The target is a polyketide cyclase/dehydrase from Bacteroidota.

Target sequence: MIATFFIYEQFEYDTNRTRNKNIGDMNIPINKNAPVQSSFNIYIDAPKEKVWGLLTNINDWPNWQSDITQAILNQDLGEGVAFKWKAGGLSFNSQIHTMIPEEKLGWTGNTIGAKAIHNWFLSSAGKGTEVYVEESLQGVFPNLFTGYFQKNLDKGVQKNLMELKLVSEK

Starting antibody Fv, with heavy chain (HC) and light chain (LC) each numbered sequentially: VH: QVQLVESGGVVVQPGGSLRLSCAASGFTFSDYSMHWVRQAPGKGLEWVSLILRHFNIEHYSDSVKGRFTISRDNSKNSLYLQMNSLRTEDTALYYCAKAEQTPSGQYYIDAWGQGTLVTVSS VL: QSVLTQPPSASGTPGQRVTISCSGSSAIIGDYNVNWYQHLPGTAPKLLIYSNNKRPSGVPDRFSGSKSGTSASLAISGLQSEDEADYYCAAQEGNINWVFGGGTKLTVL

In silico complex, binder last:
Amino acid sequence: MIATFFIYEQFEYDTNRTRNKNIGDMNIPINKNAPVQSSFNIYIDAPKEKVWGLLTNINDWPNWQSDITQAILNQDLGEGVAFKWKAGGLSFNSQIHTMIPEEKLGWTGNTIGAKAIHNWFLSSAGKGTEVYVEESLQGVFPNLFTGYFQKNLDKGVQKNLMELKLVSEK
Amino acid sequence: QVQLVESGGVVVQPGGSLRLSCAASGFTFSDYSMHWVRQAPGKGLEWVSLILRHFNIEHYSDSVKGRFTISRDNSKNSLYLQMNSLRTEDTALYYCAKAEQTPSGQYYIDAWGQGTLVTVSS
Amino acid sequence: QSVLTQPPSASGTPGQRVTISCSGSSAIIGDYNVNWYQHLPGTAPKLLIYSNNKRPSGVPDRFSGSKSGTSASLAISGLQSEDEADYYCAAQEGNINWVFGGGTKLTVL
Repeated sequence: MIATFFIYEQFEYDTNRTRNKNIGDMNIPINKNAPVQSSFNIYIDAPKEKVWGLLTNINDWPNWQSDITQAILNQDLGEGVAFKWKAGGLSFNSQIHTMIPEEKLGWTGNTIGAKAIHNWFLSSAGKGTEVYVEESLQGVFPNLFTGYFQKNLDKGVQKNLMELKLVSEK
Repeated sequence: QVQLVESGGVVVQPGGSLRLSCAASGFTFSDYSMHWVRQAPGKGLEWVSLILRHFNIEHYSDSVKGRFTISRDNSKNSLYLQMNSLRTEDTALYYCAKAEQTPSGQYYIDAWGQGTLVTVSS
Repeated sequence: QSVLTQPPSASGTPGQRVTISCSGSSAIIGDYNVNWYQHLPGTAPKLLIYSNNKRPSGVPDRFSGSKSGTSASLAISGLQSEDEADYYCAAQEGNINWVFGGGTKLTVL
């Protein structure tokens, strides 16, 4: 219970944080030393308020994300809040580490043999929204099966953003 | 009409530094991801680096990572490549390039400049 | 190894059909679109084909592209003397990296 509150990357946090110089701070950046990393960006022809609402409505994720079979959030979303979800036959325990409305959403995720950091960025771009996502995967399974996880992560972040675009532009 | 004009290529010694510039016109520069691609004498095209639109996320080929820095200034419609710790194998014609994104989300380069020649020799 | 492989050269006579191949892994050609560039030395490279088989405006329909499995092809029908150039296939490798084939020098005899 109290231990989930301490999921931050303890070693890298202590003195200096390394950040992308053109992206604002996340409480937990992706692990640049992880064996598997990916990112993707896309323009969505919808206001960022709508895109944010769809992204943060976690209980509705199975209705527009085709790989997600279950998503459960039992309280109002915010930093430190935990949620559970299932995708690709795997179960994930996740916790929000960063939430800046309409701009930034970040969470950590744990599943058997792997640990993930997901960082989403939104900004206005004309009448629409530019979305950038970066993710890192680490653990026993990403280390052992790096090629498999890299291929699946690349496709997964692309698919996530494409499906968000489709549901947002409806 | 899209135009990309590179400049700054000169002869430099190994270990030296050099900054390339690319002036863009004919499109809304801030809406597009931008690349550097190079061609060494007698060789094919080699991707060097990209910078994404909006968030300015940078990616580098392994051959230049840690030595080169890509940047952009959207107010000046300009792309830059700062090259440090230059090696003789960095001798090449350097092209500025503009990327497009397909409806399926994949990228391709759709426009190129004429290139600027960097020669790294003693 | 994530390499796009092209024959180093190709040739044909005016009016013939020439095909240039591009081979790669499933992690590149299988999963990502293949694009083709024409490069006349001393000029900027030019996009010929994007998304495997699509032509941008201004590219003649005698240029065509295709992809099957881990191989892609550029075909030039009705070969003309101005088609003498270097030709490169290109694709993303994952979401972060970009690769070009080694290039094919086409000679029009």

Every structure and outcome here comes from computer prediction, and none has been measured in an experiment.

Round 1 changes LC tyrosine 32 to methionine, which seems to diminish predicted affinity. In CDR-L1, Tyr32 lightly brushes Asp154 and Gln158 on a target helix, while methionine brushes only Gln158. A flexible chain without a ring or hydroxyl may suit this polar surface less well. The starting design remains the template, the best design so far.

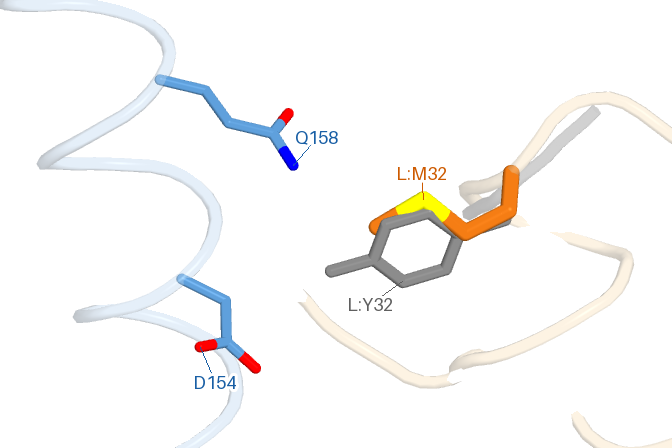
LC tyrosine 32 to methionine beside target Asp154 and Gln158, with the old side chain gray, the new one orange and target residues blue. Only one of the repeated predictions is pictured each time, with dashes for its possible hydrogen bonds; the text counts only contacts that most of the models share.

Round 2 changes HC glutamine 101 to isoleucine, and predicted affinity is far lower than the template's. Gln101, in CDR-H3, hydrogen-bonds to the backbone of Asn41 on a target strand. Isoleucine has no polar group to do this, which may explain the loss, although the variant cannot be placed reliably on the target. The edit is dropped.

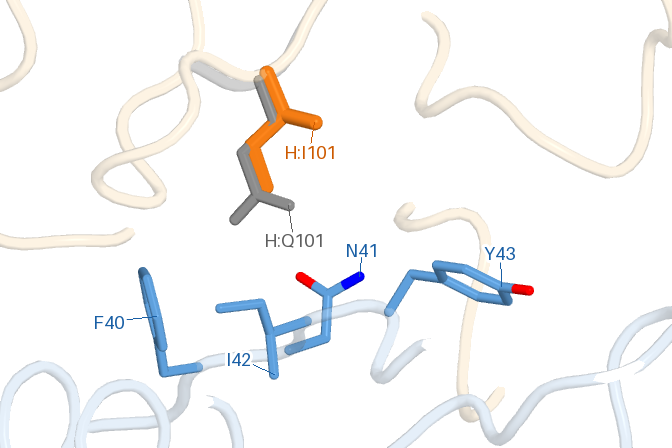
HC glutamine 101 to isoleucine, laid onto the template's pose, with target Phe40, Asn41, Ile42 and Tyr43.

Round 3 changes HC tyrosine 107 to glutamine, and the binder is predicted to hold the target more tightly. This CDR-H3 position trades a hydrogen bond to target Asn41 for a glancing contact. Elsewhere, LC Tyr32 gains a hydrogen bond to target Gln158 and LC Asn95 settles against Phe40, while HC Ile57 leaves target Ile23 and LC Asp31 loses its salt bridge to Lys151. The benefit may be indirect, with the smaller side chain letting the light chain seat better. This variant becomes the template.

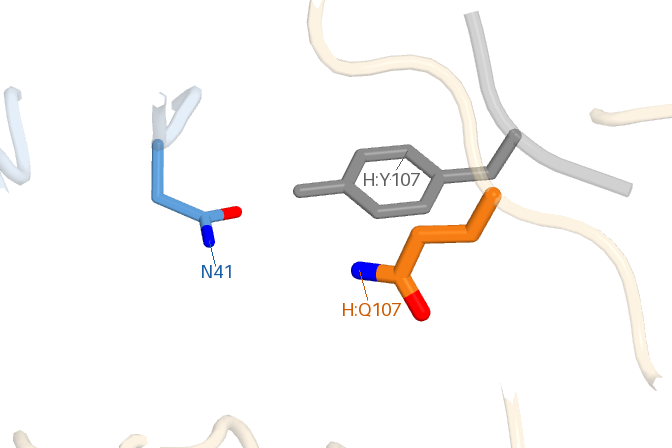
HC tyrosine 107 to glutamine, with target Asn41.

In round 4, LC aspartate 31 becomes asparagine, and the modelled strength of binding persists. Asp31, in CDR-L1, forms a salt bridge with target Lys155, whereas the neutral amide only grazes Lys151 and Lys155. HC Ile57 regains target Ile23, and HC His59 loses a hydrogen bond to Ser39. The salt bridge appears dispensable, perhaps because water competes for these charges. The template keeps Asp31.

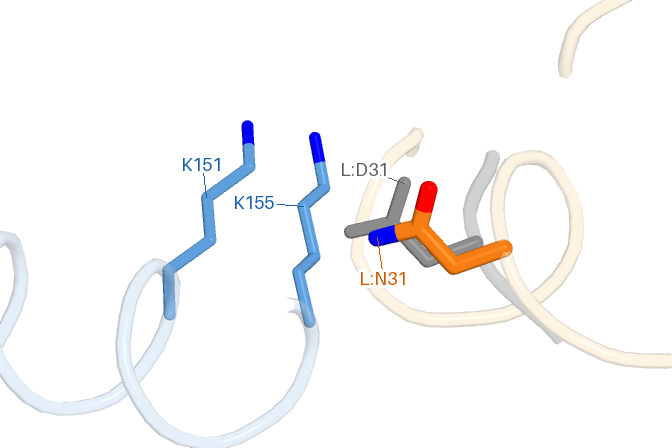
LC aspartate 31 to asparagine, with target Lys151 and Lys155.

Round 5 changes LC glycine 94 to serine, which seems to weaken predicted binding. Gly94, in CDR-L3, skims target Asp154, and serine also skims Ser38 and Ser39. Hydrogen bonds reshuffle around it. LC Tyr32 loses target Gln158, and LC Asn95 gives up its side-chain bonds to Ser38 and Ser39 for a backbone pairing with Ser39. HC Gln106 and Gln107 gain bonds to target Gln158 and Asn41, respectively. Glycine may allow a loop shape that serine disturbs, and it stays.

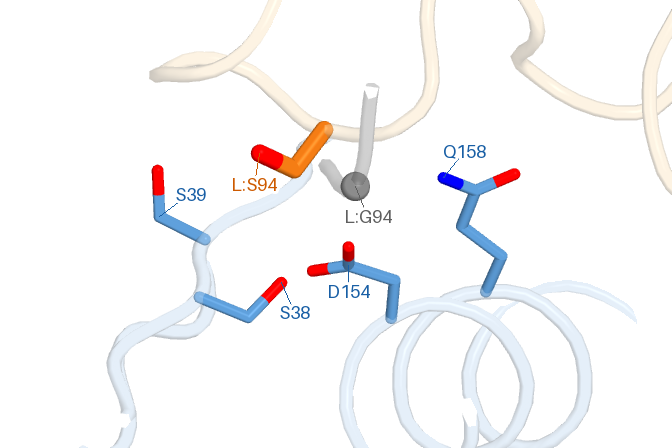
LC glycine 94 to serine, with the old binder laid onto the new pose, beside target Ser38, Ser39, Asp154 and Gln158.

Round 6 changes LC asparagine 97 to threonine, and predicted affinity is similar to the template's. Neither residue at this CDR-L3 position makes lasting contact with the target, which probably explains the tolerance. The edit is not kept.

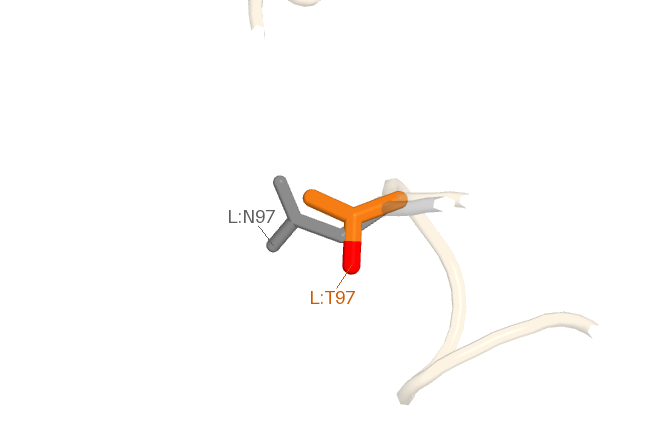
LC asparagine 97 to threonine, with no target residue near enough to draw.

Round 7 changes HC proline 103 to glutamate, and the binder is expected to bind more tightly. Pro103, in CDR-H3, only grazes target Ile42, Met162 and Lys165. Glutamate forms a salt bridge with Lys165, a plausible source of the gain, although removing proline may also relax the loop. LC Asp31 loses its close packing against target Lys155. Glu103 joins Gln107 in the template.

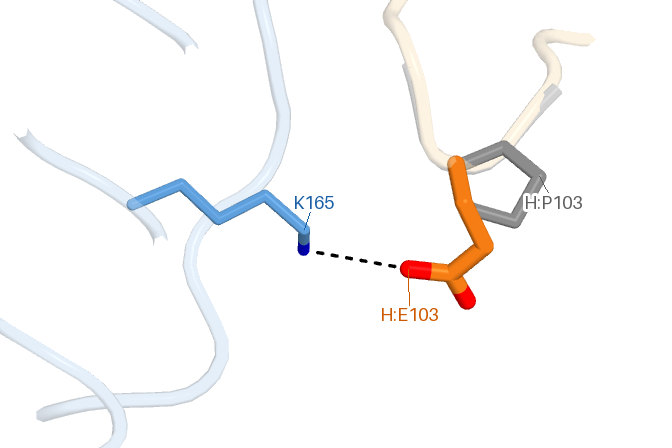
HC proline 103 to glutamate, with target Lys165.

In round 8, LC asparagine 95 becomes proline, and the predicted strength of binding shrinks. Asn95, in CDR-L3, links a target strand and helix, hydrogen-bonding to the Ser38 and Gln158 side chains and the Ser39 and Asp154 backbones. Proline still rests against target Phe40 and Asp154 but makes none of these bonds, the likely cost. HC Glu103 also ends up near the like charge of target Glu169. The template is unchanged.

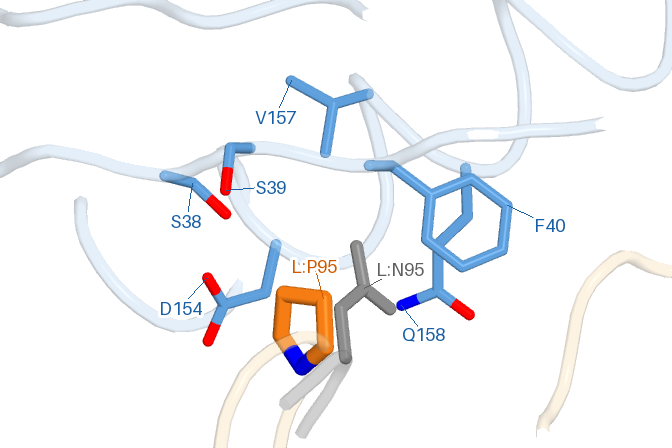
LC asparagine 95 to proline, with target Ser38, Ser39, Phe40, Asp154, Val157 and Gln158.

Round 9 changes LC asparagine 95 to lysine, which seems to cut predicted affinity sharply. Lysine loses both the hydrogen bonds and the packing, making only faint contact with target Gln37 and Gln150. Taken with proline, this suggests that the template needs a compact polar group here. Asn95 stays.

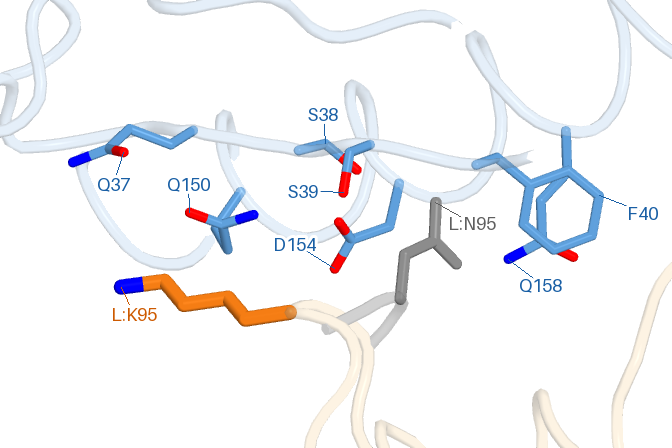
LC asparagine 95 to lysine, with target Gln37, Ser38, Ser39, Phe40, Gln150, Asp154 and Gln158.

Round 10 changes HC arginine 53 to tryptophan, and predicted affinity is far lower. Arg53, in CDR-H2, lies against Glu130 on a target strand and forms a salt bridge with it. The bulky, neutral ring cannot pair with that charge, and no dependable arrangement of the complex emerges. The edit is discarded.

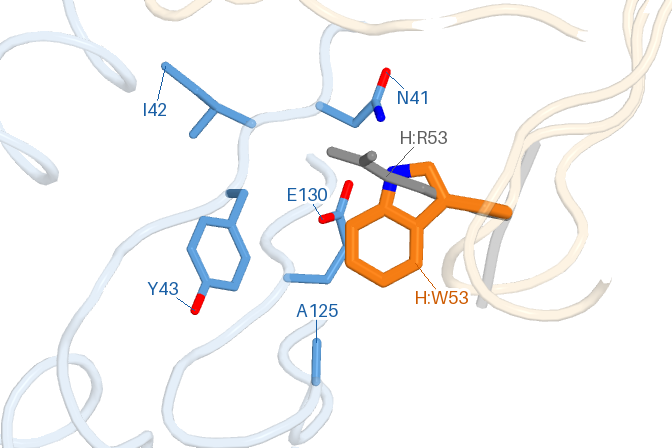
HC arginine 53 to tryptophan, laid onto the template's pose, with target Asn41, Ile42, Tyr43, Ala125 and Glu130.

Round 11 changes HC arginine 53 to tyrosine, and the binder is predicted to bind much more loosely. Its placement is again uncertain. Both aromatic replacements remove the charge facing target Glu130, so the salt bridge probably matters, though ring shape could also contribute. Arg53 stays.

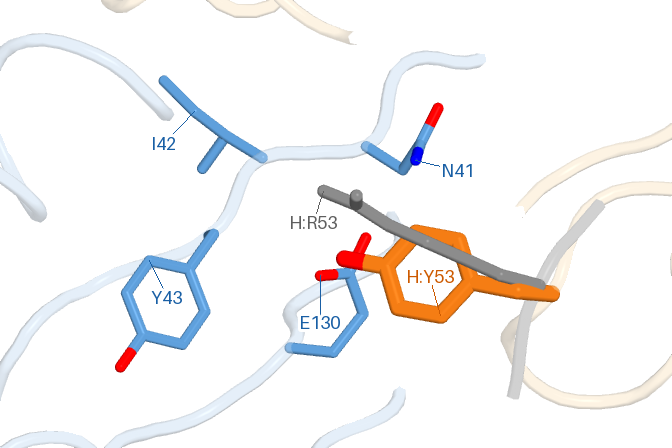
HC arginine 53 to tyrosine, laid onto the template's pose, with target Asn41, Ile42, Tyr43 and Glu130.

Round 12 combines HC tyrosine 32 to histidine, HC glutamate 100 to glycine, LC asparagine 52 to aspartate and LC isoleucine 96 to asparagine. The modelled strength of binding shrinks greatly. Only LC position 96, in CDR-L3, touches the target steadily, turning a slight contact with Ser39 into a hydrogen bond. HC Gln106 gains contacts with target Phe40 and Gln158, and LC Asp31 moves against Lys155. However, the salt bridges from HC Glu103 to target Lys165 and from LC Asp31 to Lys155 disappear, and HC Leu52 leaves Asn41. No single edit can be blamed, and none is kept.

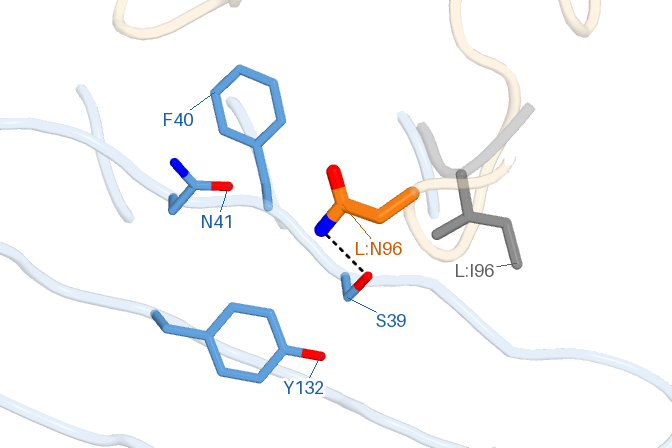
LC isoleucine 96 to asparagine, with target Ser39, Phe40, Asn41 and Tyr132.

Round 13 changes LC tyrosine 32 to histidine, which seems to diminish predicted affinity. Tyr32 now hydrogen-bonds to target Gln158, whereas the shorter histidine makes no lasting contact. The salt bridge from HC Glu103 to target Lys165 also goes. As with methionine, the inference is that tyrosine's reach and hydroxyl suit this helix, and Tyr32 is retained.

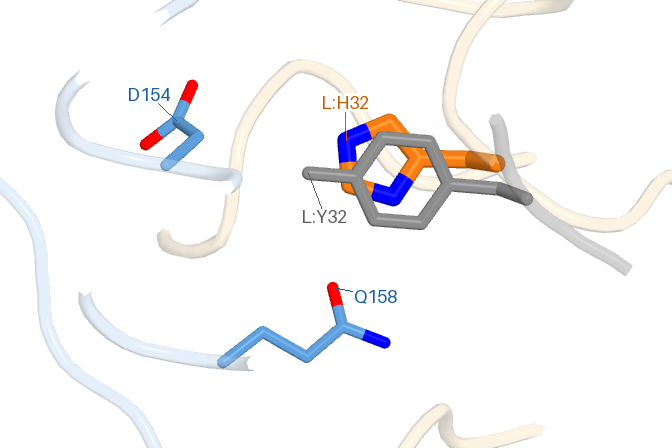
LC tyrosine 32 to histidine, with target Asp154 and Gln158.

Round 14 combines HC isoleucine 57 to tyrosine, HC glutamate 103 to lysine, HC glutamine 106 to tyrosine and LC tyrosine 32 to leucine. Predicted affinity is far lower. In the template, these residues respectively lean on target Tyr132, pair with Lys165, brush Phe40 and Gln158, and hydrogen-bond to Gln158. The new lysine could repel target Lys165, and leucine cannot bond to Gln158, but the variant has no reliable placement and the effects cannot be separated. All are dropped.

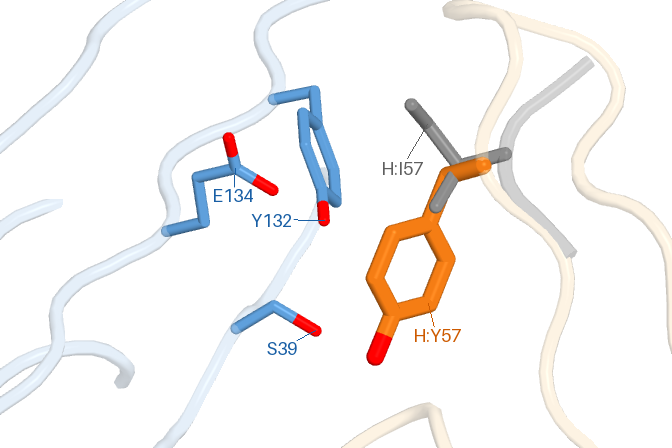
HC isoleucine 57 to tyrosine, laid onto the template's pose, with target Ser39, Tyr132 and Glu134.

Round 15 changes LC serine 26 to histidine, and the binder is expected to bind about as before. Ser26, in CDR-L1, just grazes target Lys151, and histidine has no steady contact, so this peripheral position probably contributes little. The template keeps serine.

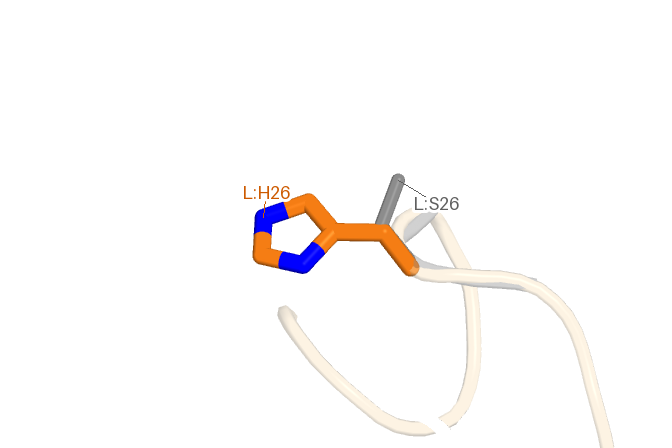
LC serine 26 to histidine, with the old binder laid onto the new pose and no target residue near enough to draw.

In round 16, HC phenylalanine 55 becomes asparagine, and the predicted strength of binding falls steeply. Phe55, in CDR-H2, covers target Phe121, Leu122, Ser123, Glu130, Val131 and Tyr132 across neighboring strands. A small polar amide probably cannot replace this broad nonpolar contact, and the variant's position on the target is uncertain. Phe55 stays.

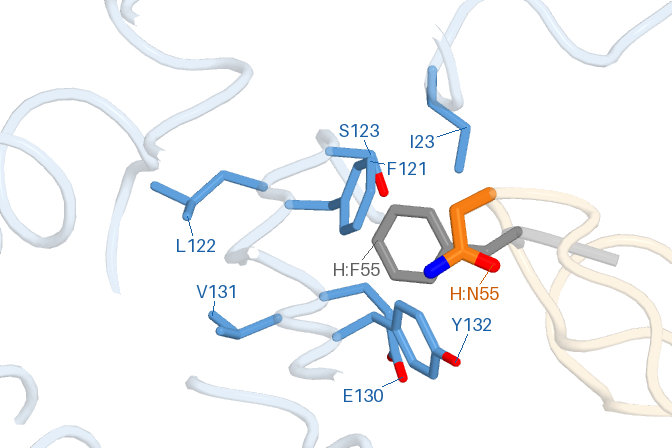
HC phenylalanine 55 to asparagine, with target Ile23, Phe121, Leu122, Ser123, Glu130, Val131 and Tyr132.

Round 17 combines HC glutamate 103 to aspartate, LC aspartate 31 to asparagine, LC glutamate 93 to aspartate and LC isoleucine 96 to glutamine. Together they seem to enhance predicted affinity. HC Asp103 loses the salt bridge to target Lys165, only brushing it, Ile42 and Met162. LC Asn31 trades the Lys155 salt bridge for packing against target Asp154 and Lys155, a hydrogen bond to the Lys151 backbone, and another from its own backbone to Gln158. LC Gln96 goes from brushing target Ser39 to bonding with Asn41, while position 93 stays out of steady contact.

Elsewhere, HC Gln101 adds packing against target Ile42 and a bond to the Tyr43 backbone, and HC Gln106 bonds to Gln158. HC Leu52 leaves target Asn41, and LC Asn95 loses its bonds to Ser38 and Ser39. The rearranged hydrogen bonds may outweigh the lost salt bridges, but no single edit earns the credit, and Asn31 alone made little difference in round 4. All are adopted.

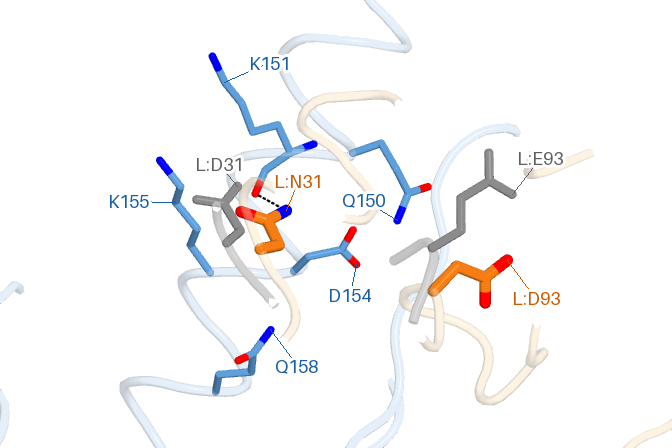
LC aspartate 31 to asparagine and LC glutamate 93 to aspartate, with target Gln150, Lys151, Asp154, Lys155 and Gln158.

The round 17 variant is the best design overall, with a confidently modelled interface and predicted binding far stronger than at the start. It carries HC Asp103 and Gln107 and LC Asn31, Asp93 and Gln96.

Final sequence: VH: QVQLVESGGVVVQPGGSLRLSCAASGFTFSDYSMHWVRQAPGKGLEWVSLILRHFNIEHYSDSVKGRFTISRDNSKNSLYLQMNSLRTEDTALYYCAKAEQTDSGQQYIDAWGQGTLVTVSS VL: QSVLTQPPSASGTPGQRVTISCSGSSAIIGNYNVNWYQHLPGTAPKLLIYSNNKRPSGVPDRFSGSKSGTSASLAISGLQSEDEADYYCAAQDGNQNWVFGGGTKLTVL

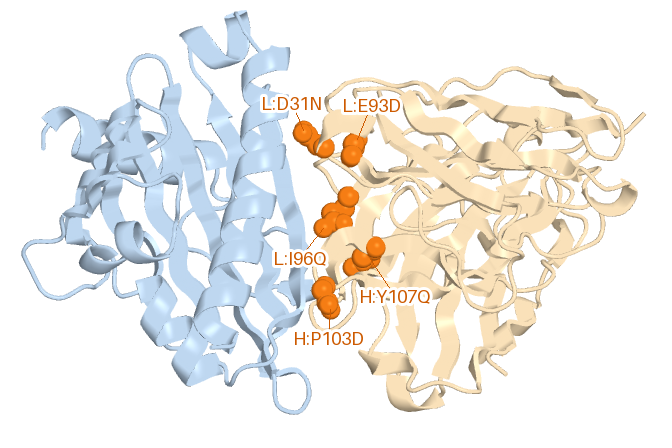
The final complex, with the target pale blue, the binder pale orange and side chains that differ from the start as orange spheres.

On the target's sheet, the predictions favor a large nonpolar ring at HC 55 over Phe121 to Ser123 and Glu130 to Tyr132, with a positive charge at HC 53 facing Glu130. HC Leu52 and Ile57 add packing against target Tyr132. Along the target strand from Ser38 to Tyr43, they favor hydrogen-bonding partners, chiefly glutamine at HC 101, with glycine at LC 94 offering its backbone. Glutamine is preferred to tyrosine at HC 107.

On the target helix, the predictions favor tyrosine at LC 32 reaching Gln158, joined in the final design by the amides of LC Asn31 and HC Gln106. Glutamate is preferred to proline at HC 103 near target Lys165, although the final design does without salt bridges to either Lys165 or Lys155. Asparagine is the best residue tried at LC 95, even though it ends up simply resting against target Gln37.

The edits to avoid are aromatics at HC 53, a small polar residue at HC 55, isoleucine at HC 101, methionine or histidine at LC 32, serine at LC 94, and proline or lysine at LC 95. The edits tried at LC 26 and LC 97, which have little or no target contact, make little predicted difference.